# Fitting a nanobody to the loops of an iron-sulfur protein

How does a binder grip a surface made mostly of loops? This site, on a 4Fe-4S dicluster domain-containing protein from Chloroflexota, mixes small nonpolar side chains with exposed backbone and acidic groups. Covering the nonpolar parts is generally favorable, but any polar group buried along with them needs a replacement for the water it loses.

Every structure here is a model, and every statement about binding is a prediction based on scoring the modeled interface, with nothing measured.

The target sequence: MQKQEEASMTCNDTRGPSITKLAPAKGRLVFDPQSCRTCRVCELVCSIFHEGVASPGLARLNIHFYEFEPENPVSATICHQCEDAPCIAACPADAMTREPDTGAVIILDHLCVGCMECRDACEWGVPKLHPALNIAIKCDLCSSRAGGPVCVEFCPVSGLALRYESEYYGQGRTHE

The starting nanobody: EVQLVESGGGLVQAGGSLRLSCVASGITLSGRALAWYRQPPGNERDWVATIYKDFTKYADSVKGRFTVSRDNAKNTLYLQMNSLEPEDTATYYCWDRRDRIWGQGTLVTVSS

Predicted starting complex, target first:
């Protein structure tokens, strides 16, 4: 009988935790500013779910109202769950990855050093610093929650300012 | 040519201390994210510590016992290991995130 098989698998200079490219998120949050009534329920439920307190500073999305912006007075800071994920590429501690079941971009708290390079790399500045924990936090699509994103579930507006859209990252884009 | 070379491993009694060094050539370590990993016999590599600028992070299993540091003038990454336990027995590797380069490793054996 032969036992020279992979008793110690040799991957030259590739042993250790793999930072493999995982599948992109199966969906993302979509915000419609025209439907939003700026009630901020989404911020409250997000921070309560993740932190146990209602706090705009600990919410992982934020609604903004700019009464002097003539064209677009309402906007949101929400993670777009980008397919290319520049925040993952920018993380020096390999703390940013994708949750295997949903593909949501997540931050591994135990690896995160709090440098916020991910925020600087994000086109929308989404990751924020948790002031007590000194780690980055961002929307993870509530990937641990069976009911999905709590912000979507509790948004009170018919015609929904905030929706979860699956399969957004398909190949059928109409723009380049 | 880019290389990372670990040294400072050896046999030590439980409760003892060792300092590992990782000397870089062909790259400048300043400004890079650098890490220590370890591979216990027969197991996968486990993350130990990361240093990036003035930020550090440690695995829970080594927190309070190990200290990662860097000397930019010597282009060297260090791991100070105190209060060593038999579970710390492993081959220790340094790792450069930017270029994804591993060192060749240095063996640490902690006897009871």
């Amino acid at each position: 009988m032969q036992k020279q098989e992979e008793a110690s698998m040799t991957c030259n200079d590739t042993r250790g935790p793999s930072i493999t490219k995982l599948a992109p998120a199966k969906g993302r949050l979509v915000f419609d500013p025209q439907s939003c009534r700026t009630c901020r329920v989404c911020e409250l439920v997000c921070s309560i779910f993740h932190e146990g307190v209602a706090s705009p500073g600990l919410a992982r999305l934020n609604i903004h109202f700019y009464e002097f912006e003539p064209e677009n007075p309402v906007s949101a800071t929400i993670c777009h769950q980008c397919e290319d994920a520049p925040c993952i590429a920018a993380c020096p501690a390999d703390a940013m990855t994708r949750e295997p079941d949903t593909g949501a971009v997540i931050i591994l708290d135990h690896l995160c050093v709090g440098c916020m390079e991910c925020r600087d790399a994000c086109e929308w500045g989404v990751p924020k610093l948790h002031p007590a924990l000194n780690i980055a936090i961002k929307c993870d699509l509530c990937s641990s929650r069976a009911g999905g994103p709590v912000c979507v579930e509790f948004c009170p507006v018919s015609g929904l300012a905030l929706r979860y859209e699956s399969e957004y990252y398909g190949q059928g884009r109409t723009h380049e | 040519e880019v290389q990372l070379v670990e040294s400072g491993g050896g046999l030590v009694q439980a409760g003892g201390s060792l300092r590992l060094s990782c000397v870089a050539s062909g790259i400048t370590l300043s400004g890079r994210a650098l890490a220590w990993y370890r591979q216990p016999p027969g197991n996968e590599r486990d993350w130990v510590a990361t240093i990036y600028k003035d930020f550090t992070k440690y695995a829970d299993s080594v927190k309070g016992r190990f200290t990662v540091s860097r000397d930019n003038a010597k282009n060297t990454l260090y791991l100070q290991m105190n209060s060593l336990e038999p579970e710390d027995t492993a081959t220790y590797y340094c790792w450069d995130r930017r270029d994804r380069i591993w060192g060749q490793g240095t063996l640490v054996t902690v006897s009871s």

Residues are numbered sequentially along each chain, without an antibody numbering scheme. All mutations are in the nanobody, and each variant is built from and compared with the template, meaning the best design so far.

## 1. What do Phe55Ile and Lys57Val do together?

They are predicted to destabilize the complex greatly. In the template's CDR2 loop, Phe55 covers target Val113, Gly114 and Cys115, while Lys57 hydrogen-bonds to the backbone of target Asp109 and Cys112. Valine's side chain cannot make such bonds, but the variant has no reliable placement, so the cost cannot be assigned.

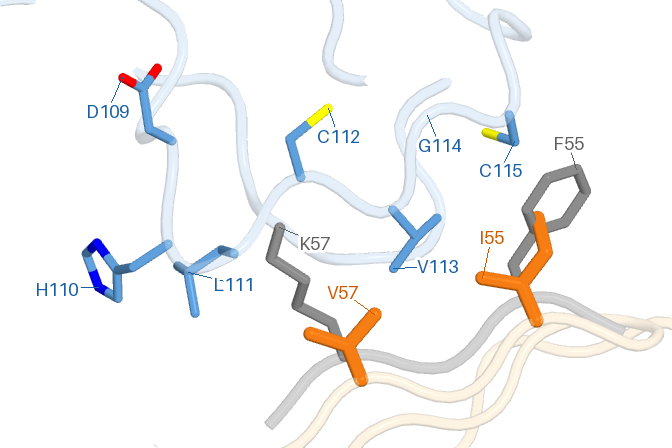
Phe55Ile and Lys57Val beside target residues Asp109 to Cys115, with old side chains gray, new ones orange and the target blue. In every panel, a dashed line is a polar contact in that particular model; the text goes by what most predictions agree on, which may be fewer bonds.

## 2. How do Tyr52Trp, Lys57Arg and Arg100Tyr fare?

This variant is expected to be a much weaker binder. It enlarges CDR2 residues already in contact with the target and replaces CDR3's Arg100, which rests against target Ile19. Crowding is possible, though the model gives no dependable arrangement in which to check.

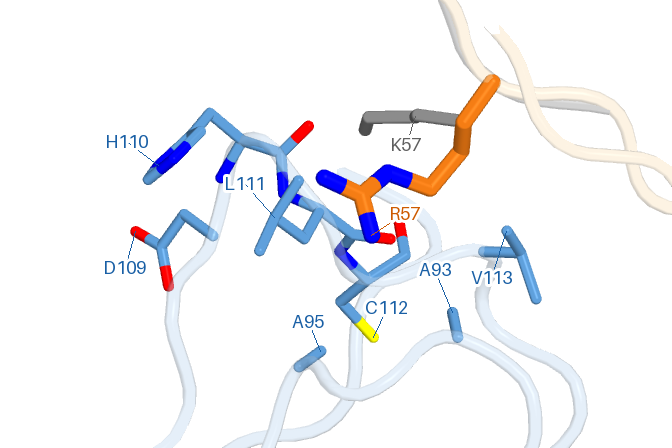
Lys57Arg, overlaid on the template's pose, near target Asp109, His110 and Cys112.

## 3. What comes of Tyr52Leu, Thr56Ile and Arg97Leu?

The result is far inferior by the score, and its docking is uncertain. The leucines cannot reproduce Tyr52's hydrogen bond to target Glu117 or Arg97's salt bridge to target Asp94. Binder Thr56 has no consistent contact to lose, but this combination isolates no single cause.

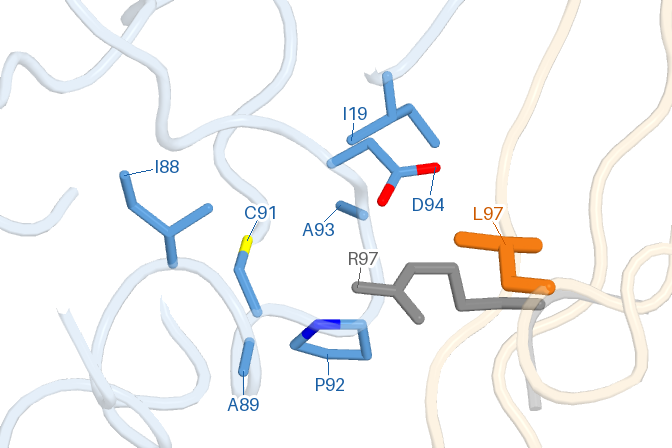
Arg97Leu, overlaid on the template's pose, near target Cys91, Pro92 and Asp94.

## 4. What does Phe55Ile do alone?

It is predicted to destabilize the complex severely. A flat ring lying over target Val113 to Cys115 becomes a side chain that branches next to the backbone, and the model no longer settles on a binding mode. Isoleucine may have the wrong shape or reach for this stretch.

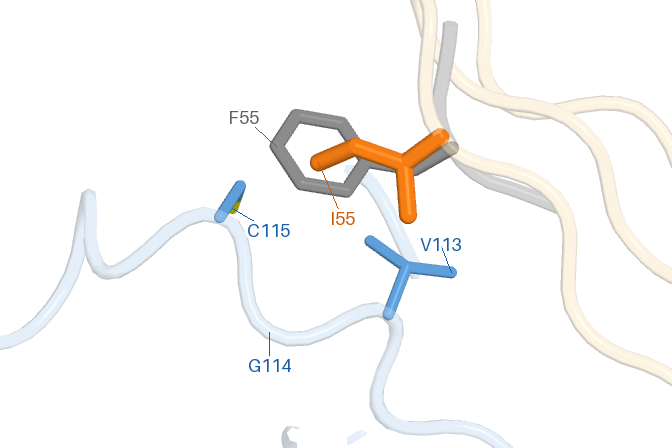
Phe55Ile beside target Val113, Gly114 and Cys115.

## 5. And Tyr52Leu alone?

A much weaker binder is expected. Tyr52 does double duty, touching target Pro92 and Cys115 while hydrogen-bonding to target Glu117. Leucine offers neither a ring nor a hydroxyl, which plausibly explains why the variant cannot be placed reliably.

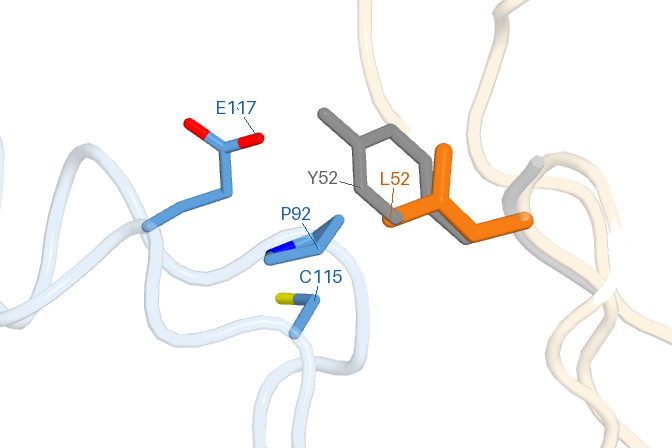
Tyr52Leu, overlaid on the template's pose, with target Pro92, Cys115 and Glu117.

## 6. What is the effect of Leu34Asn?

The variant is about level by the score. Neither leucine nor asparagine at this CDR1 position makes a lasting contact with the target, which fits the indifference to polarity. The starting nanobody remains the template.

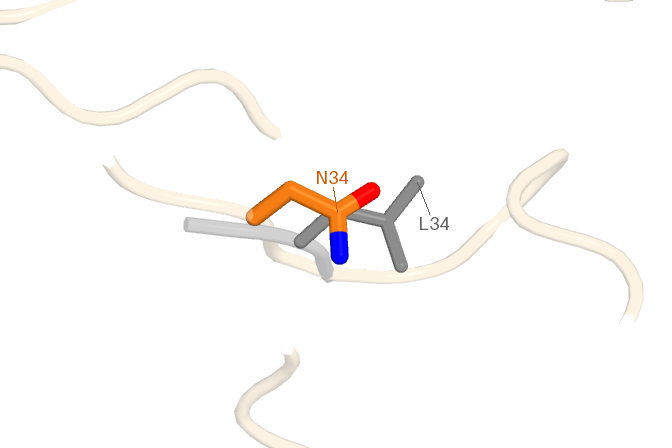
Leu34Asn, with no target residue near enough to draw.

## 7. What happens with Arg97Pro?

This mutation is predicted to stabilize the complex greatly, and it enters the template. Arg97 forms a salt bridge with target Asp94 and a hydrogen bond to the backbone of target Cys91, whereas proline simply sits against target Ala93. The nanobody shifts, so its Tyr52 reaches target Val113 and its Arg100 leaves target Ile19.

A compact, rigid residue may let CDR3 seat better. Salt bridges also carry a cost in shed water, so one that looks attractive need not be worth keeping.

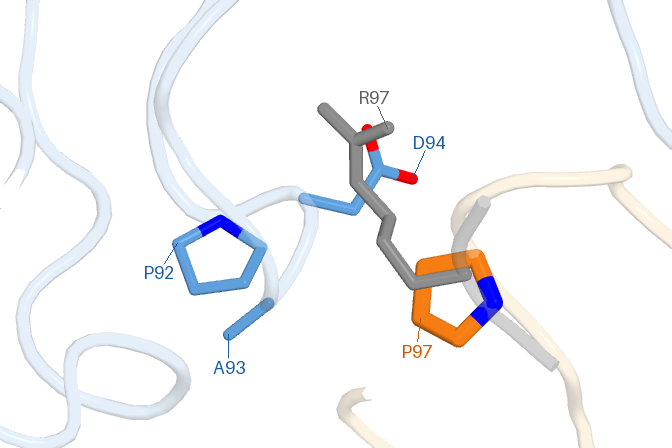
Arg97Pro near target Pro92, Ala93 and Asp94, with the old binder overlaid on the new pose.

## 8. Where do Pro97Tyr and Arg98Lys lead?

They give what is expected to be a stronger binder, and both carry forward. Tyr97 spans target Pro92, Ala93 and Asp94, where proline meets only Ala93. The pose shifts again, returning binder Arg100 to target Ile19. Position 98 has no persistent contact before or after, so the ring's wider coverage is a plausible explanation, though it is not tested separately.

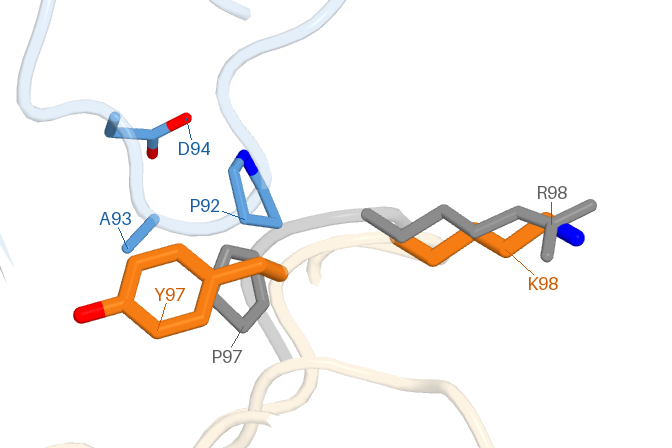
Pro97Tyr and Arg98Lys with target Pro92, Ala93 and Asp94.

## 9. How do Phe55Leu, Lys57Val and Tyr97Arg compare with the template?

Together they are far inferior by the score. Leu55 loses touch with target Gly114, and Val57 trades lysine's hydrogen bonds to the target backbone for nonpolar contact with Val113. Arg97 regains its salt bridge to target Asp94 in a shifted pose, but that evidently does not rescue the combination.

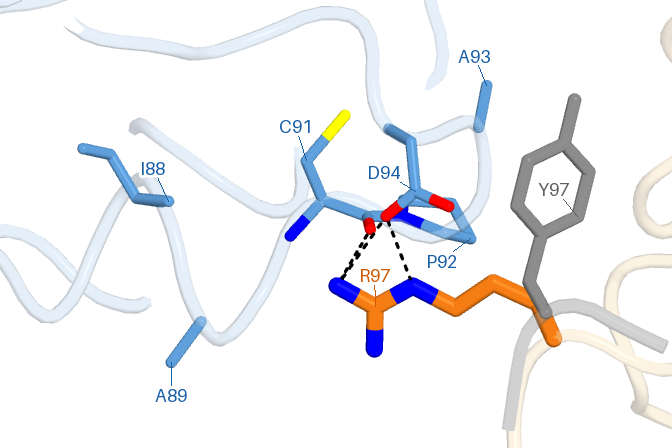
Tyr97Arg near target Cys91, Pro92, Ala93 and Asp94.

## 10. What about Phe55Lys, Tyr58Phe and Asp99Glu?

Predicted stability is essentially unchanged, and the template stays. Lys55 lies along target Val113, Gly114 and Cys115 as phenylalanine does, while binder positions 58 and 99 make no regular contact. An aromatic ring at 55 thus looks dispensable here. Lysine's flexible carbon chain may follow the surface better than isoleucine does, although the two are tested in different templates.

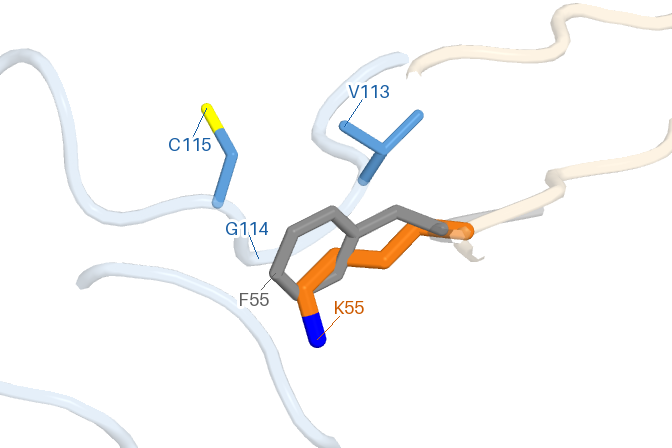
Phe55Lys beside target Val113, Gly114 and Cys115.

## 11. What follows from Ala33Ser, Leu34Asn and Phe55Lys?

The variant is superior by the score and becomes the template. Ser33 keeps alanine's contact with target Pro92 and adds a hydrogen bond to its backbone. Asn34 stays out of the interface, and Lys55 touches only target Val113. Since those two mutations appear earlier in neutral variants, the serine bond is an appealing explanation, but Ala33Ser is never tried alone.

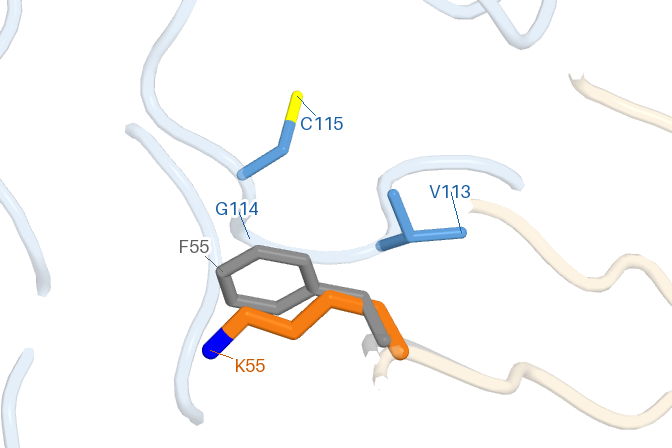
Phe55Lys with the target's Val113 to Cys115 stretch.

## 12. What do Ser33Asp, Tyr52Glu and Lys57Met do?

They are predicted to destabilize the complex sharply, and no trustworthy pose emerges. Each removes a side-chain hydrogen-bond donor, whose partners are the target's Pro92 backbone, Glu117 and Cys112 backbone, respectively. Glu52 could also repel target Glu117, the residue that tyrosine engages.

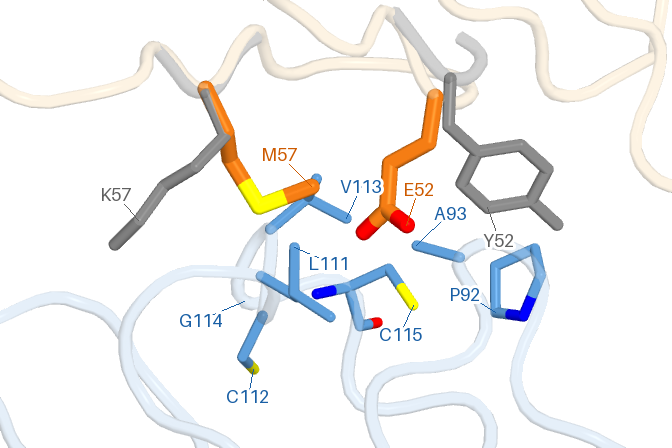
Tyr52Glu and Lys57Met, overlaid on the template's pose, near target Pro92, Cys112 and Val113.

## 13. How does the pair Trp95Ile and Tyr97Phe fare?

It is expected to yield a far weaker binder. In the template, Trp95 leans on target Gly16 and Pro17, and Tyr97 covers target Pro92 to Asp94. The variant gives up both a broad ring and a hydroxyl, and its geometry is too uncertain to show which matters more.

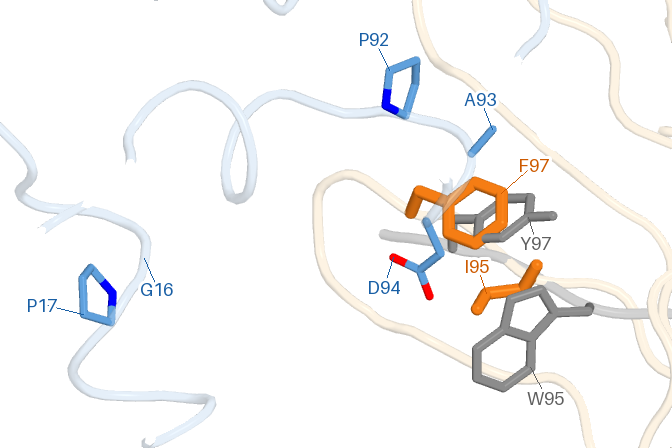
Trp95Ile and Tyr97Phe with target Gly16, Pro17 and Pro92 to Asp94.

## 14. What does Tyr97Gly do?

The score marks it as far inferior, and the model finds no convincing fit. Glycine removes the side chain covering target Pro92, Ala93 and Asp94, and it probably loosens CDR3. Given how proline and tyrosine fare, this position seems to benefit from packing, backbone restraint or both.

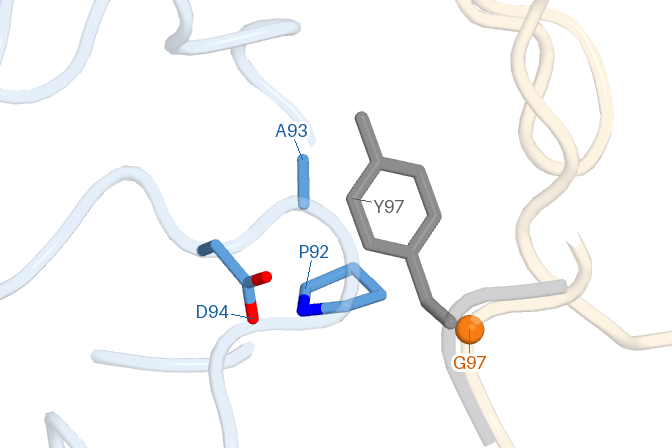
Tyr97Gly, overlaid on the template's pose, beside target Pro92, Ala93 and Asp94.

## 15. What results from Lys53Arg, Trp95Leu and Tyr97His?

The trio is predicted to destabilize the complex greatly. Yet Arg53 keeps the salt bridge to target Glu117, and His97 retains tyrosine's contacts while adding a hydrogen bond to the backbone of target Pro92. Binder Lys55 and Lys57 even gain contacts.

The visible loss is at Leu95, which no longer holds target Gly16 and Pro17. Along with variant 13, this suggests that tryptophan's reach matters, although both variants also alter position 97.

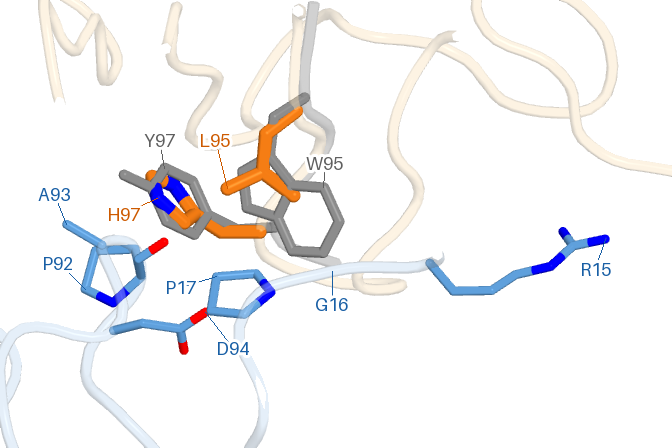
Trp95Leu and Tyr97His near target Gly16, Pro17, Pro92 and Asp94.

## 16. How do Ser33Arg and Arg100Lys affect the design?

A much weaker binder is expected, with no well-defined docking. In this template, Arg100 bonds to the backbone of target Gly16 and Pro17 and forms a salt bridge with target Asp94. Lysine keeps the charge but lacks arginine's forked set of donors. Arg33, meanwhile, may be too bulky beside target Pro92, so either mutation could be responsible.

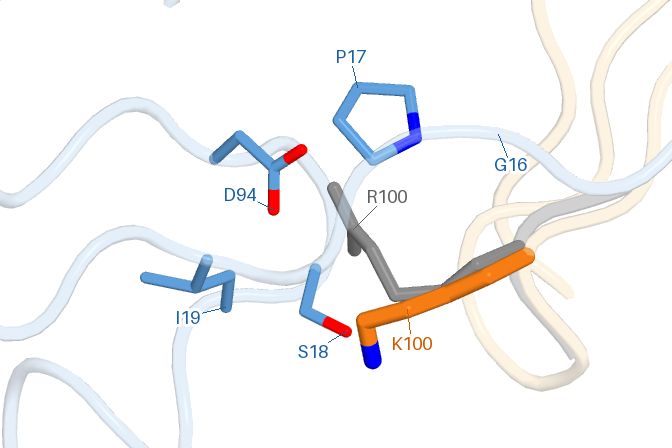
Arg100Lys, overlaid on the template's pose, near target Gly16, Pro17 and Asp94.

## 17. What happens with Lys57His and Tyr97Arg?

This variant is far inferior by the score, and it docks differently. Position 57 leaves target His110 and Cys112 to bond with the backbone of target Asp84 and Ala85, while Arg97 pairs with target Asp84 and Glu123. These new polar contacts apparently do not make up for leaving the template's arrangement.

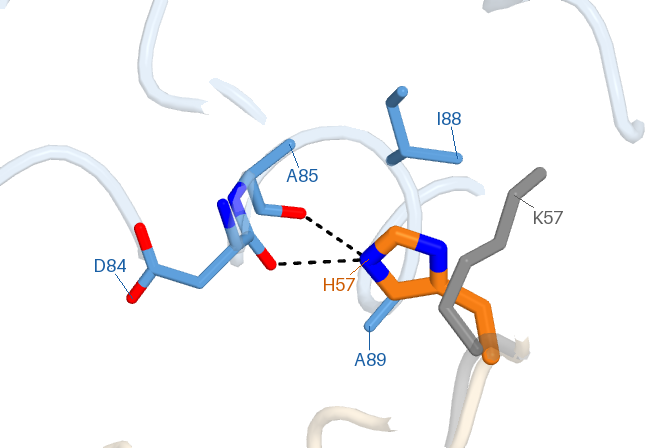
Lys57His near target Asp84, Ala85, Ile88 and Ala89, with the old binder overlaid on the new pose.

## What this target wants from a binder

The best design is variant 11, which is expected to be a much stronger binder than the starting nanobody. It carries Ala33Ser, Leu34Asn, Phe55Lys, Arg97Tyr and Arg98Lys, and its interface is modeled with confidence.

Its sequence: EVQLVESGGGLVQAGGSLRLSCVASGITLSGRSNAWYRQPPGNERDWVATIYKDKTKYADSVKGRFTVSRDNAKNTLYLQMNSLEPEDTATYYCWDYKDRIWGQGTLVTVSS

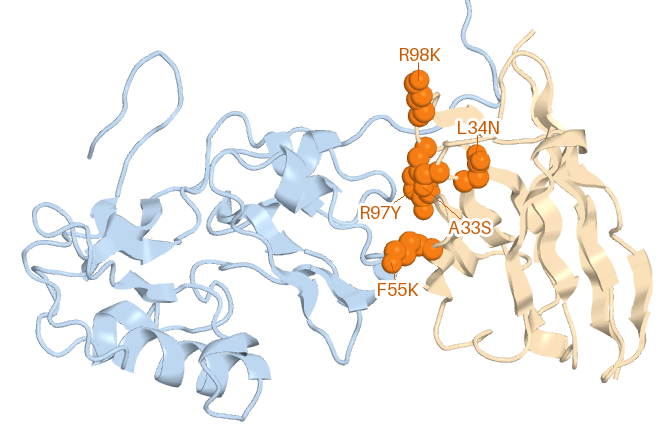
The whole final complex, with the target pale blue, the binder pale orange and side chains that differ from the start as orange spheres.

Around the target's Pro92 to Asp94 loop, the predictions favor tyrosine at binder position 97 and a small residue at 33, with serine able to bond to the backbone. Beside target Gly16 and Pro17, they favor keeping the broad Trp95 and also Arg100, which reaches across to target Asp94.

In CDR2, the favored design uses Tyr52 for both packing and a hydrogen bond to target Glu117, Lys53 for a salt bridge to the same residue, and Lys57 as a long donor to the backbone of target Cys112. Position 55 accepts phenylalanine or lysine against target Val113. Framework Trp47 and Trp102 add further contacts but are untested.

The clearest things to avoid, each based on a single mutation, are leucine at 52, isoleucine at 55, and glycine or arginine at 97. The preferences at 33, 57, 95 and 100 rest on combined mutations and are less certain. Overall, the predictions favor side chains that lie closely along the target's loops and satisfy its exposed backbone, with salt bridges where they suit that fit.